Designing a minibinder against a probable molybdenum cofactor guanylyltransferase

The target is a probable molybdenum cofactor guanylyltransferase from bacteria.

Target sequence: MNFYILAGGQSRRLGRNKALVEVDGQTIIEKVLSAIPAKKENIKLVTSSVQTFRFLNLKVIPDIHPGLGPIGGVHAGLVDSPFDFNFFLACDLPLISVEVIQTVLDSHAGQDIFGISTKNGLQPLCAIYSRGCISAIERQIKIREFSLHSLFETVPSEFIAMKNSNLLFNVNTKQDLEDLKKFSRFSKEPS

Starting minibinder: MIDDFPDDDYLIESRRRGADPEQVRERIETVRRTLRERGRDIIRVRVRRDGDFAVIEMVVRPR

In silico complex, binder last:
């Protein structure tokens, strides 16, 4: 199985690439990378910004459909991969853990789409996708439907329902960074 | 469910449009077999209707 980190540059609301924002002395993308239970040769970036991420020493796959959002990145990774099933991750998950990813891997039972849902809905960029999704994705692109959520209505999908969404917290804004600081201080939570 | 696994029970949800009861049963047994091989047991299954969807809820216990 390959792991694809989607780092397509729609994340500049913070005045910089959000994947390069540091939390506790480490960039968010480095935190995502450290949570992946795989050899580096099976981990690839999907981005048009090769130089930005060169310090990671990861193979880079170009986003074939830039500007279409995450569906273009998922498509690019599936076309690149020789494996039937591949894991796709957002680059803005500072709290993602190896335990969460491993649970998805261990719970996968041949579903074409298998991931996590939270109180905020389905999490399309913490999920396993089959290569069998390529034709459905291409059909959606042809009719200009770019939502990964629309794909879940036409492709059989299953998900782990998590009640606590903090582990899948996304960072997109300055407010999200402030909210993240609250979670980082949870080592002092009342017992 | 709690904040973290692997020590806690968790829910897998499958939504299937126009479910054939045999296809639903076969899906549950495929998941059960696969998870058992990985040290995880389905301890409860519920199938319900939600409009045109069959919703399969599988509570999983890690060992």
């Amino acid at each position: 199985m390959n792991f694809y980190i989607l780092a397509g540059g729609q994340s500049r609301r913070l005045g910089r690439n959000k994947a390069l924002v540091e939390v506790d002395g480490q960039t968010i993308i480095e935190k995502v990378l450290s949570a992946i239970p795989a050899k580096k040769e099976n981990i690839k970036l999907v981005t048009s910004s090769v130089q930005t991420f060169r310090f990671l020493n990861l193979k880079v796959i170009p986003d074939i459909h830039p500007g279409l959002g995450p569906i273009g990145g998922v498509h690019a990774g599936l076309v690149d991969s020789p494996f039937d099933f591949n894991f796709f991750l957002a680059c803005d998950l500072p709290l993602i853990s190896v335990e969460v990813i491993q649970t998805v891997l261990d719970s996968h039972a041949g579903q074409d789409i298998f991931g996590i849902s939270t109180k905020n809905g389905l999490q399309p960029l913490c999920a396993i996708y089959s290569r069998g999704c390529i034709s459905a994705i291409e059909r959606q692109i042809k009719i200009r439907e770019f939502s990964l959520h629309s794909l879940f209505e036409t492709v059989p999908s299953e998900f782990i329902a998590m009640k606590n969404s903090n582990l899948l917290f996304n960072v997109n804004t300055k407010q999200d960074l402030e909210d993240l600081k609250k979670f980082s201080r949870f080592s002092k939570e009342p017992s | 469910m709690i904040d973290d696994f692997p020590d806690d029970d968790y829910l897998i949800e499958s939504r299937r449009r126009g479910a054939d009861p045999e296809q639903v049963r076969e899906r549950i047994e495929t998941v059960r077999r696969t998870l058992r091989e990985r040290g995880r047991d389905i301890i409860r299954v519920r199938v319900r209707r939600d409009g045109d969807f069959a919703v399969i809820e599988m509570v999983v216990r890690p060992r």

All structures and outcomes here come from computation, with nothing measured at the bench.

1. We begin with E13M/R40F, and computed binding goes down. In the starting design, binder Glu13 pairs its backbone with target Phe159, while binder Arg40 forms a salt bridge with target Asp106. Phenylalanine cannot keep that bridge, a plausible cost, but the mutant has no reliable placement to inspect. The starting design remains our template, the best so far.

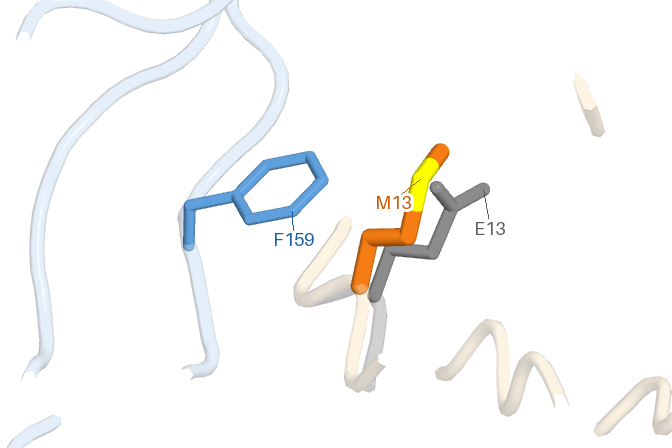
E13M beside target Phe159, with the old side chain in gray, the new one in orange and the target in blue. Here and below, any dashes link polar atoms that lie close in one sampled model; a bond that most other predictions lack is treated as absent in the text.

2. I42L/R48Y is predicted to improve binding. Both positions lie on the binder's second strand, and neither holds a lasting contact with the target before or after, so the contacts do not explain the gain. This mutant becomes the template.

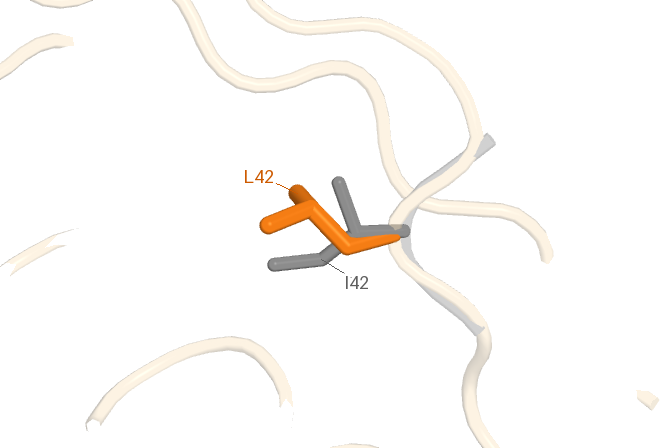
I42L, with no target residue near enough to show.

3. For D4E/R16E, the predicted effect is negative. Binder Asp4, in a loop, only grazes the target, and Glu4 finds no steady partner. On the binder's first strand, Arg16 by now just brushes target Pro156 and Glu158, and its replacement puts a negative charge near Glu158, which suggests repulsion. The binder also shifts, its Phe5 leaving target Val100, Thr103 and Ile160 for Lys163. We keep the template.

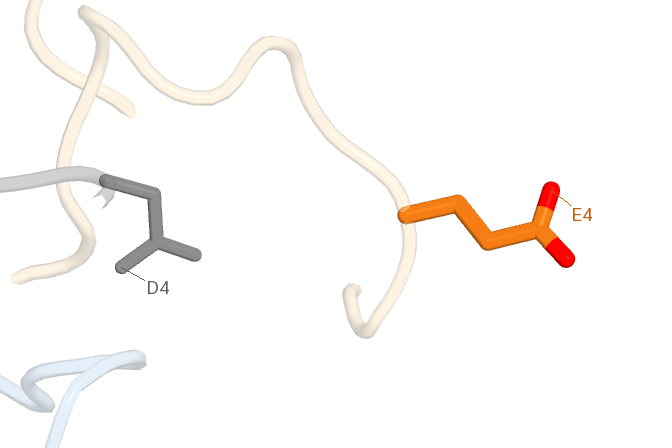
D4E, with the old binder overlaid on the new pose and no target residue in range.

4. With L35P/R38M, computed binding drops sharply. In the template's helix, Leu35 rests against target Ser107, and Arg38 hydrogen-bonds to the target backbone at Leu105, Asp106 and His108. Methionine cannot donate those bonds, and proline tends to disrupt a helix. Either could explain why the mutant cannot be placed with confidence, and we set it aside.

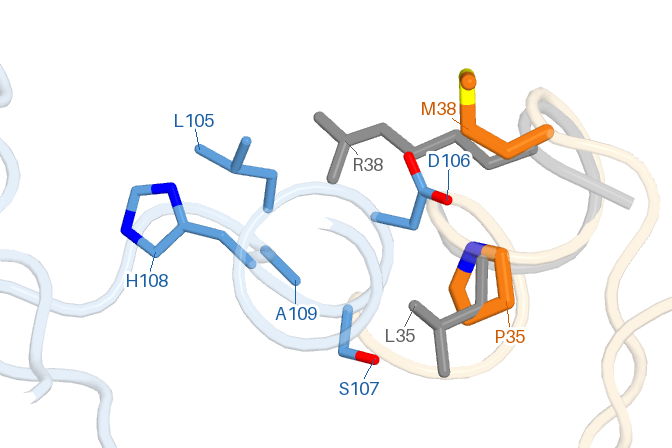
L35P/R38M overlaid on the earlier pose, beside target residues Leu105 through Ala109.

5. Y10H/L11V is predicted to impair binding severely. On the binder's first strand, Tyr10 hydrogen-bonds to target Ser107 and lies against Thr103 and Ile160, while binder Leu11 pairs its backbone with target Ala161. Both replacements are shorter, and histidine may fail to span the surface that tyrosine covers. No dependable complex emerges to check this, and the template stands.

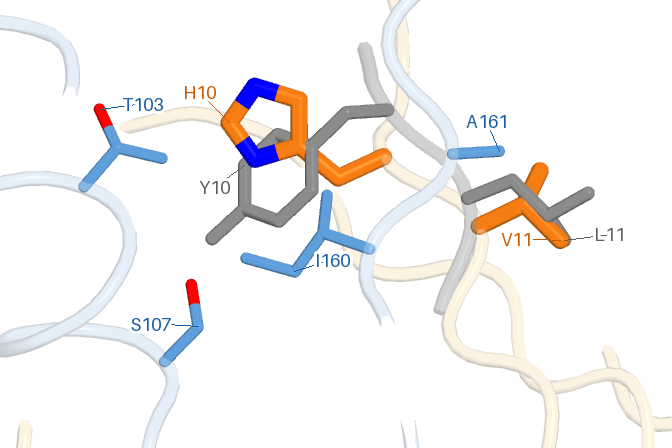
Y10H/L11V among target Thr103, Ser107, Ile160 and Ala161.

6. Next comes R15L/T30S, whose predicted effect is strongly negative. Binder Arg15, on the first strand, only skims target Ser157, and binder Thr30, in the helix, hardly reaches target Ala109. Such faint contacts do not explain why the mutant loses a well-defined position. Neither substitution is kept.

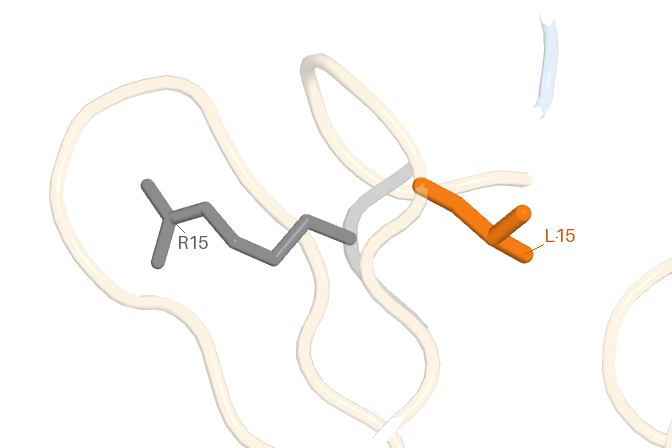
R15L overlaid on the earlier pose, with no target residue close enough to draw.

7. F5W/R16N is predicted to boost binding. In the binder's loop, Phe5 sits in a largely hydrophobic patch of target Val100, Thr103, Ile160 and Met162, and the larger Trp5 keeps these partners while also reaching Ile116. Binder Asn16 trades arginine's glancing contacts for a hydrogen bond to target Gln111. Elsewhere, binder Arg15 gains backbone pairing with target Ser157, and binder Arg27 and Val31 settle against target Ala109, although binder Tyr10 leaves target Thr103 and Arg27 loses its hydrogen bond to target Gln111. Fuller coverage of the patch and longer strand pairing may both help, but we cannot credit either substitution alone. Both enter the template.

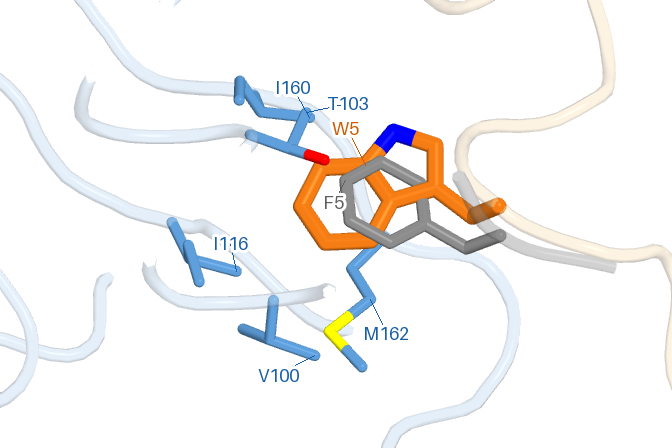
F5W against target Val100, Thr103, Ile116, Ile160 and Met162.

8. Computed binding falls steeply with S14F/R38W. Binder Ser14, on the first strand, hydrogen-bonds to target Glu158, and binder Arg38 to the backbone of target Asp106 and His108. Bulky aromatic rings probably suit these polar sites poorly: phenylalanine has no hydroxyl, and tryptophan lacks arginine's flexible reach and array of donors. The mutant's placement is uncertain, and we discard it.

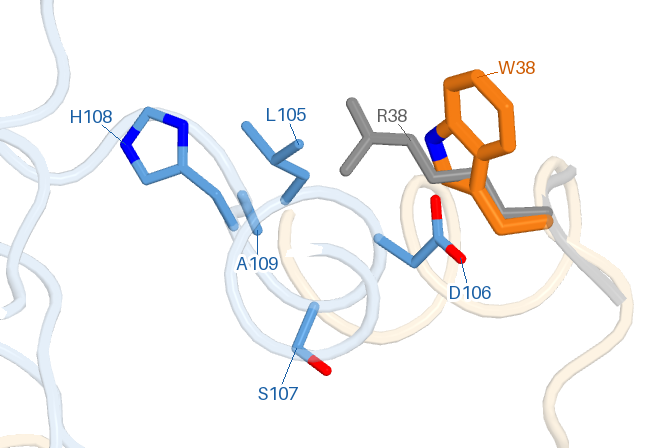
R38W overlaid on the earlier pose, beside target residues Leu105 through Ala109.

9. The single substitution T34V sends computed binding up. This position in the binder's helix touches target Ala109 both before and after. Valine is shaped much like threonine but has a methyl in place of the hydroxyl, so it likely makes a better nonpolar neighbor for alanine. We carry Val34 forward.

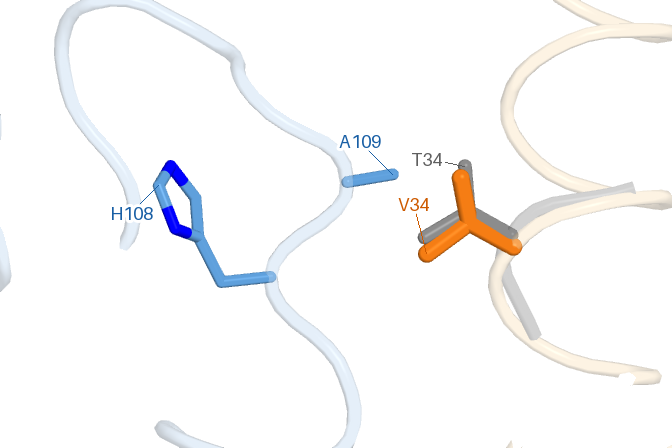
T34V next to target His108 and Ala109.

10. R15D/F53M is predicted to diminish binding greatly. Binder Arg15 pairs with target Ser157 through the backbone, and binder Phe53, on the third strand, leans on target Glu153. Aspartate is a poor strand former and adds negative charge near an acidic stretch of the target, while methionine gives up the flat ring. These are only candidate reasons, since the modelled complex is unreliable. The template is unchanged.

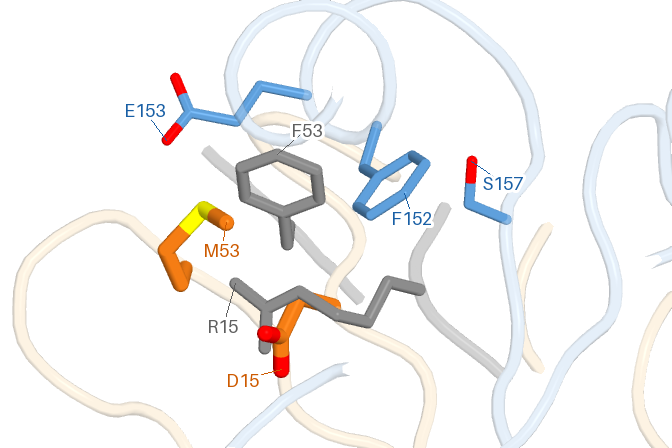
R15D/F53M with target Phe152, Glu153 and Ser157.

11. For S14N/N16H, the predicted effect is heavily negative. In the template, binder Ser14 hydrogen-bonds to target Glu158, while binder Asn16 now makes only light contact with target Gln111. The mutant finds no convincing position and is dropped. Both mutants that enlarge Ser14 fare badly, hinting at limited room there, though each carries another substitution.

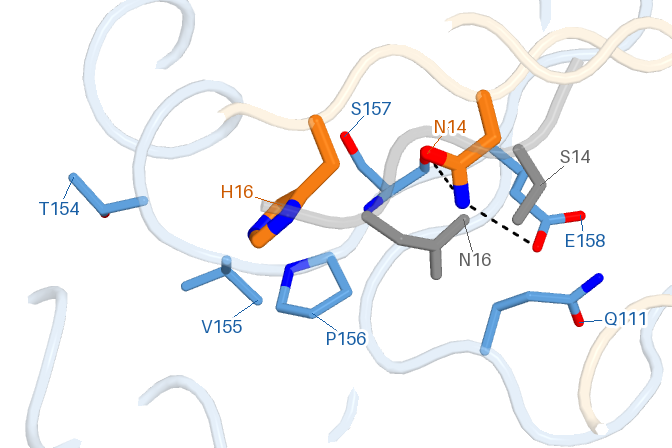
S14N/N16H near target Gln111 and the stretch from Thr154 to Glu158.

12. R27H/R38T takes computed binding far down. From the binder's helix, Arg27 hydrogen-bonds to the backbone of target Ala109 and forms a salt bridge with Glu158. His27 still touches target Gln111 and hydrogen-bonds to Glu158, but loses the bridge and the bond to Ala109. Binder Thr38 holds the target backbone at Asp106 but no longer at Leu105 or His108. The binder shifts, and its Trp5 leaves target Val100, Thr103 and Ile160 for Lys163. Arginine's length and charge appear to help keep the binder aligned, and the template retains both arginines.

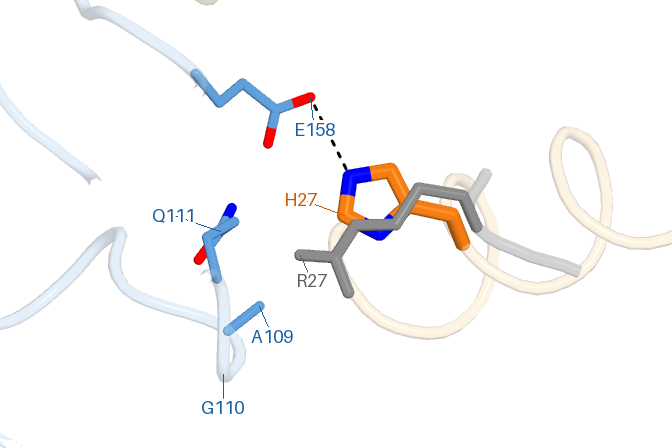
R27H with target Ala109, Gly110, Gln111 and Glu158.

13. With D8G/R36S, the predicted effect is positive. Neither binder position, 8 in the loop or 36 in the helix, has a steady target partner before or after. However, binder Trp5 gains contact with target Val104 and Ala161, including a hydrogen bond to the Ala161 backbone, while binder Arg38 loses its bond to target Leu105. Glycine may let the loop seat the tryptophan more snugly, though its effect cannot be separated from that of serine. This is our new template.

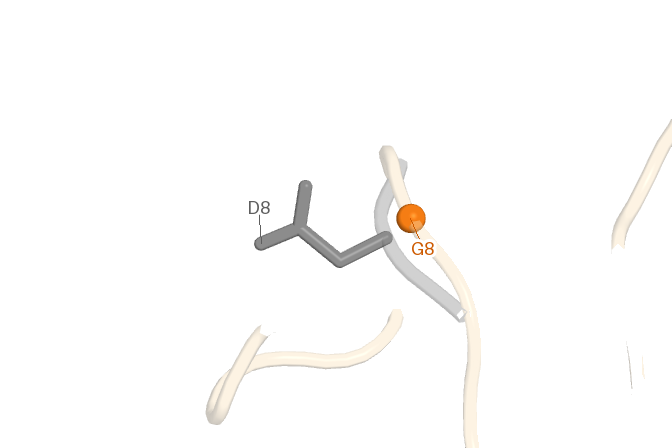
D8G, with no target residue within drawing distance.

14. D9E/E29R leaves computed binding about the same. The binder's loop residue 9 and helix residue 29 make no lasting target contact in either form, which may be why even a charge reversal is tolerated. Binder Trp5 loses its touch with target Val104, at no clear cost. We stay with the template.

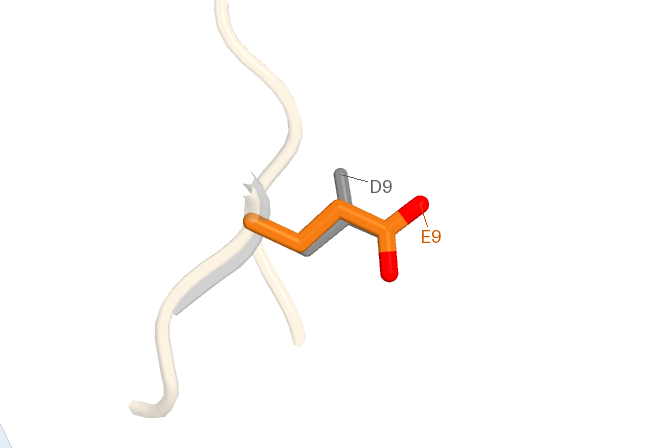
D9E, with no target residue nearby to show.

15. P62I, on its own, is predicted to impair binding drastically. Binder Pro62, on the third strand near the chain's end, has no steady target contact, yet the mutant cannot be positioned reliably. The contacts offer no explanation, though proline may support the binder's own shape. Pro62 stays.

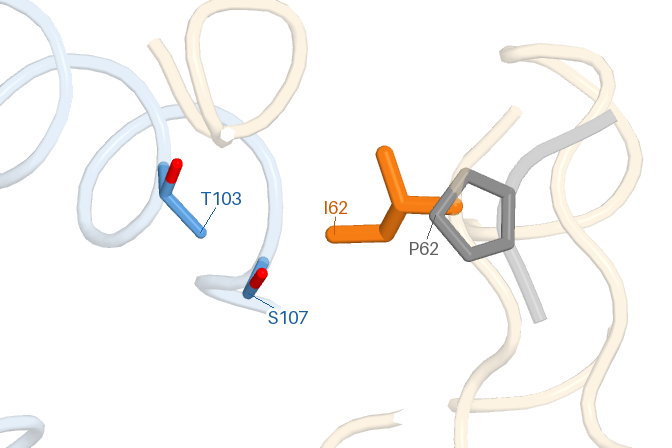
P62I overlaid on the earlier pose, with target Thr103 and Ser107.

16. Computed binding goes down a long way with L35A/R40E. Binder Leu35 lies against target Ser107, and binder Arg40, on the second strand, forms its salt bridge with target Asp106. Alanine offers much less packing surface, and glutamate would turn attraction into repulsion. Both may contribute, but we have no trustworthy structure of the mutant and keep the template.

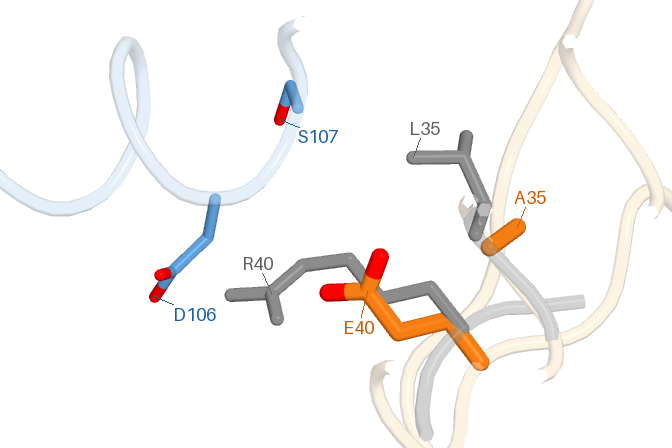
L35A/R40E overlaid on the earlier pose, beside target Asp106 and Ser107.

17. The predicted effect of E13N is essentially neutral. Binder residue 13 pairs with target Phe159 through its backbone, and asparagine preserves that bond, which probably explains the tolerance. Binder Arg38 regains its bond to target Leu105, while binder Trp5 loses its contact with target Val104 and its hydrogen bond to Ala161. The template keeps Glu13.

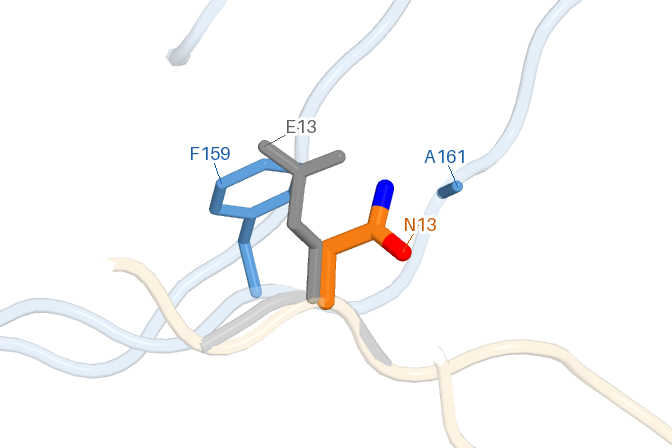
E13N beside target Phe159 and Ala161.

18. Y10R/V34S is predicted to diminish binding substantially. Binder Tyr10 hydrogen-bonds to target Ser107 and rests against Ile160, while binder Val34 meets target Ala109. Arginine removes the aromatic ring, and serine puts a small polar group where valine has already outdone threonine. Lost nonpolar packing is a reasonable guess, although the mutant's placement is doubtful. It is not adopted.

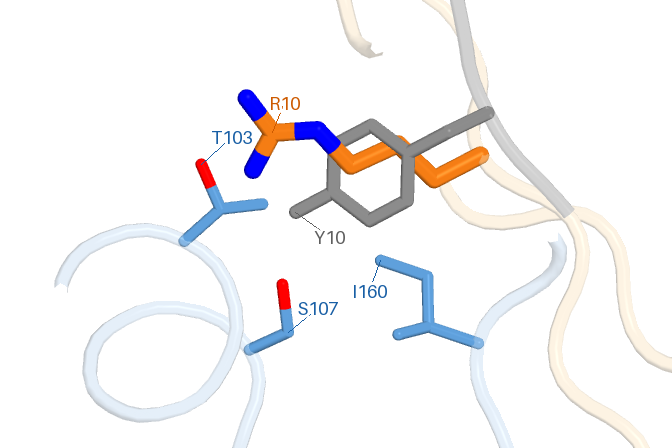
Y10R with target Thr103, Ser107 and Ile160.

The best design overall is mutant 13, which carries F5W/D8G/R16N/T34V/R36S/I42L/R48Y. Its predicted binding is far better than that of the starting design, and its interface is modelled with confidence.

Final sequence: MIDDWPDGDYLIESRNRGADPEQVRERIETVRRVLSERGRDLIRVRVYRDGDFAVIEMVVRPR

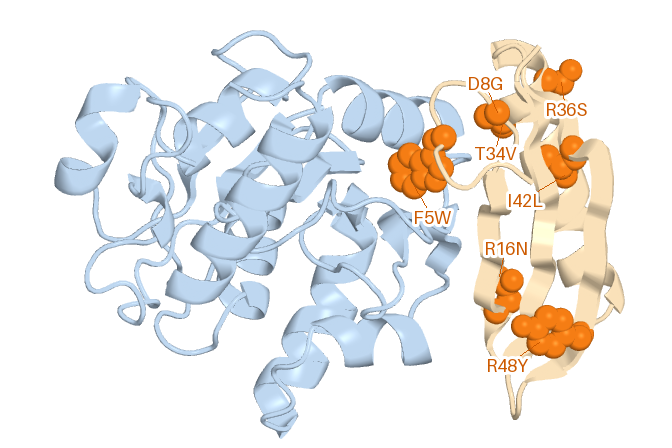
The final complex, with the target in pale blue, the binder in pale orange and the side chains that differ from the start as orange spheres.

So what does this target want? The predictions favor a binder strand that pairs with the target's own, with binder residues 11, 13 and 15 bonding through the backbone to target Ala161, Phe159 and Ser157. Along that strand, they favor keeping aromatic Tyr10 against target Ser107 and Ile160, hydrophobic Ile12 against target Phe114, and small, polar Ser14 at target Glu158. In the preceding loop, the best designs have a large aromatic residue, Trp5, covering the target patch around Val100, Ile116, Ile160 and Met162.

From the binder's helix and second strand, the predictions favor nonpolar Val34 and Leu35 against target Ala109 and Ser107, flanked by long, positive side chains: Arg27 for target Glu158, Arg38 for the target backbone at Asp106 and His108, and Arg40 for the target Asp106 side chain. They argue against replacing those arginines, placing acids near target Asp106 or Glu158, enlarging binder Ser14 or putting proline at binder position 35, though all of these warnings rest on paired substitutions. They also favor keeping binder Pro62, a reminder that a residue can matter without steadily touching the target.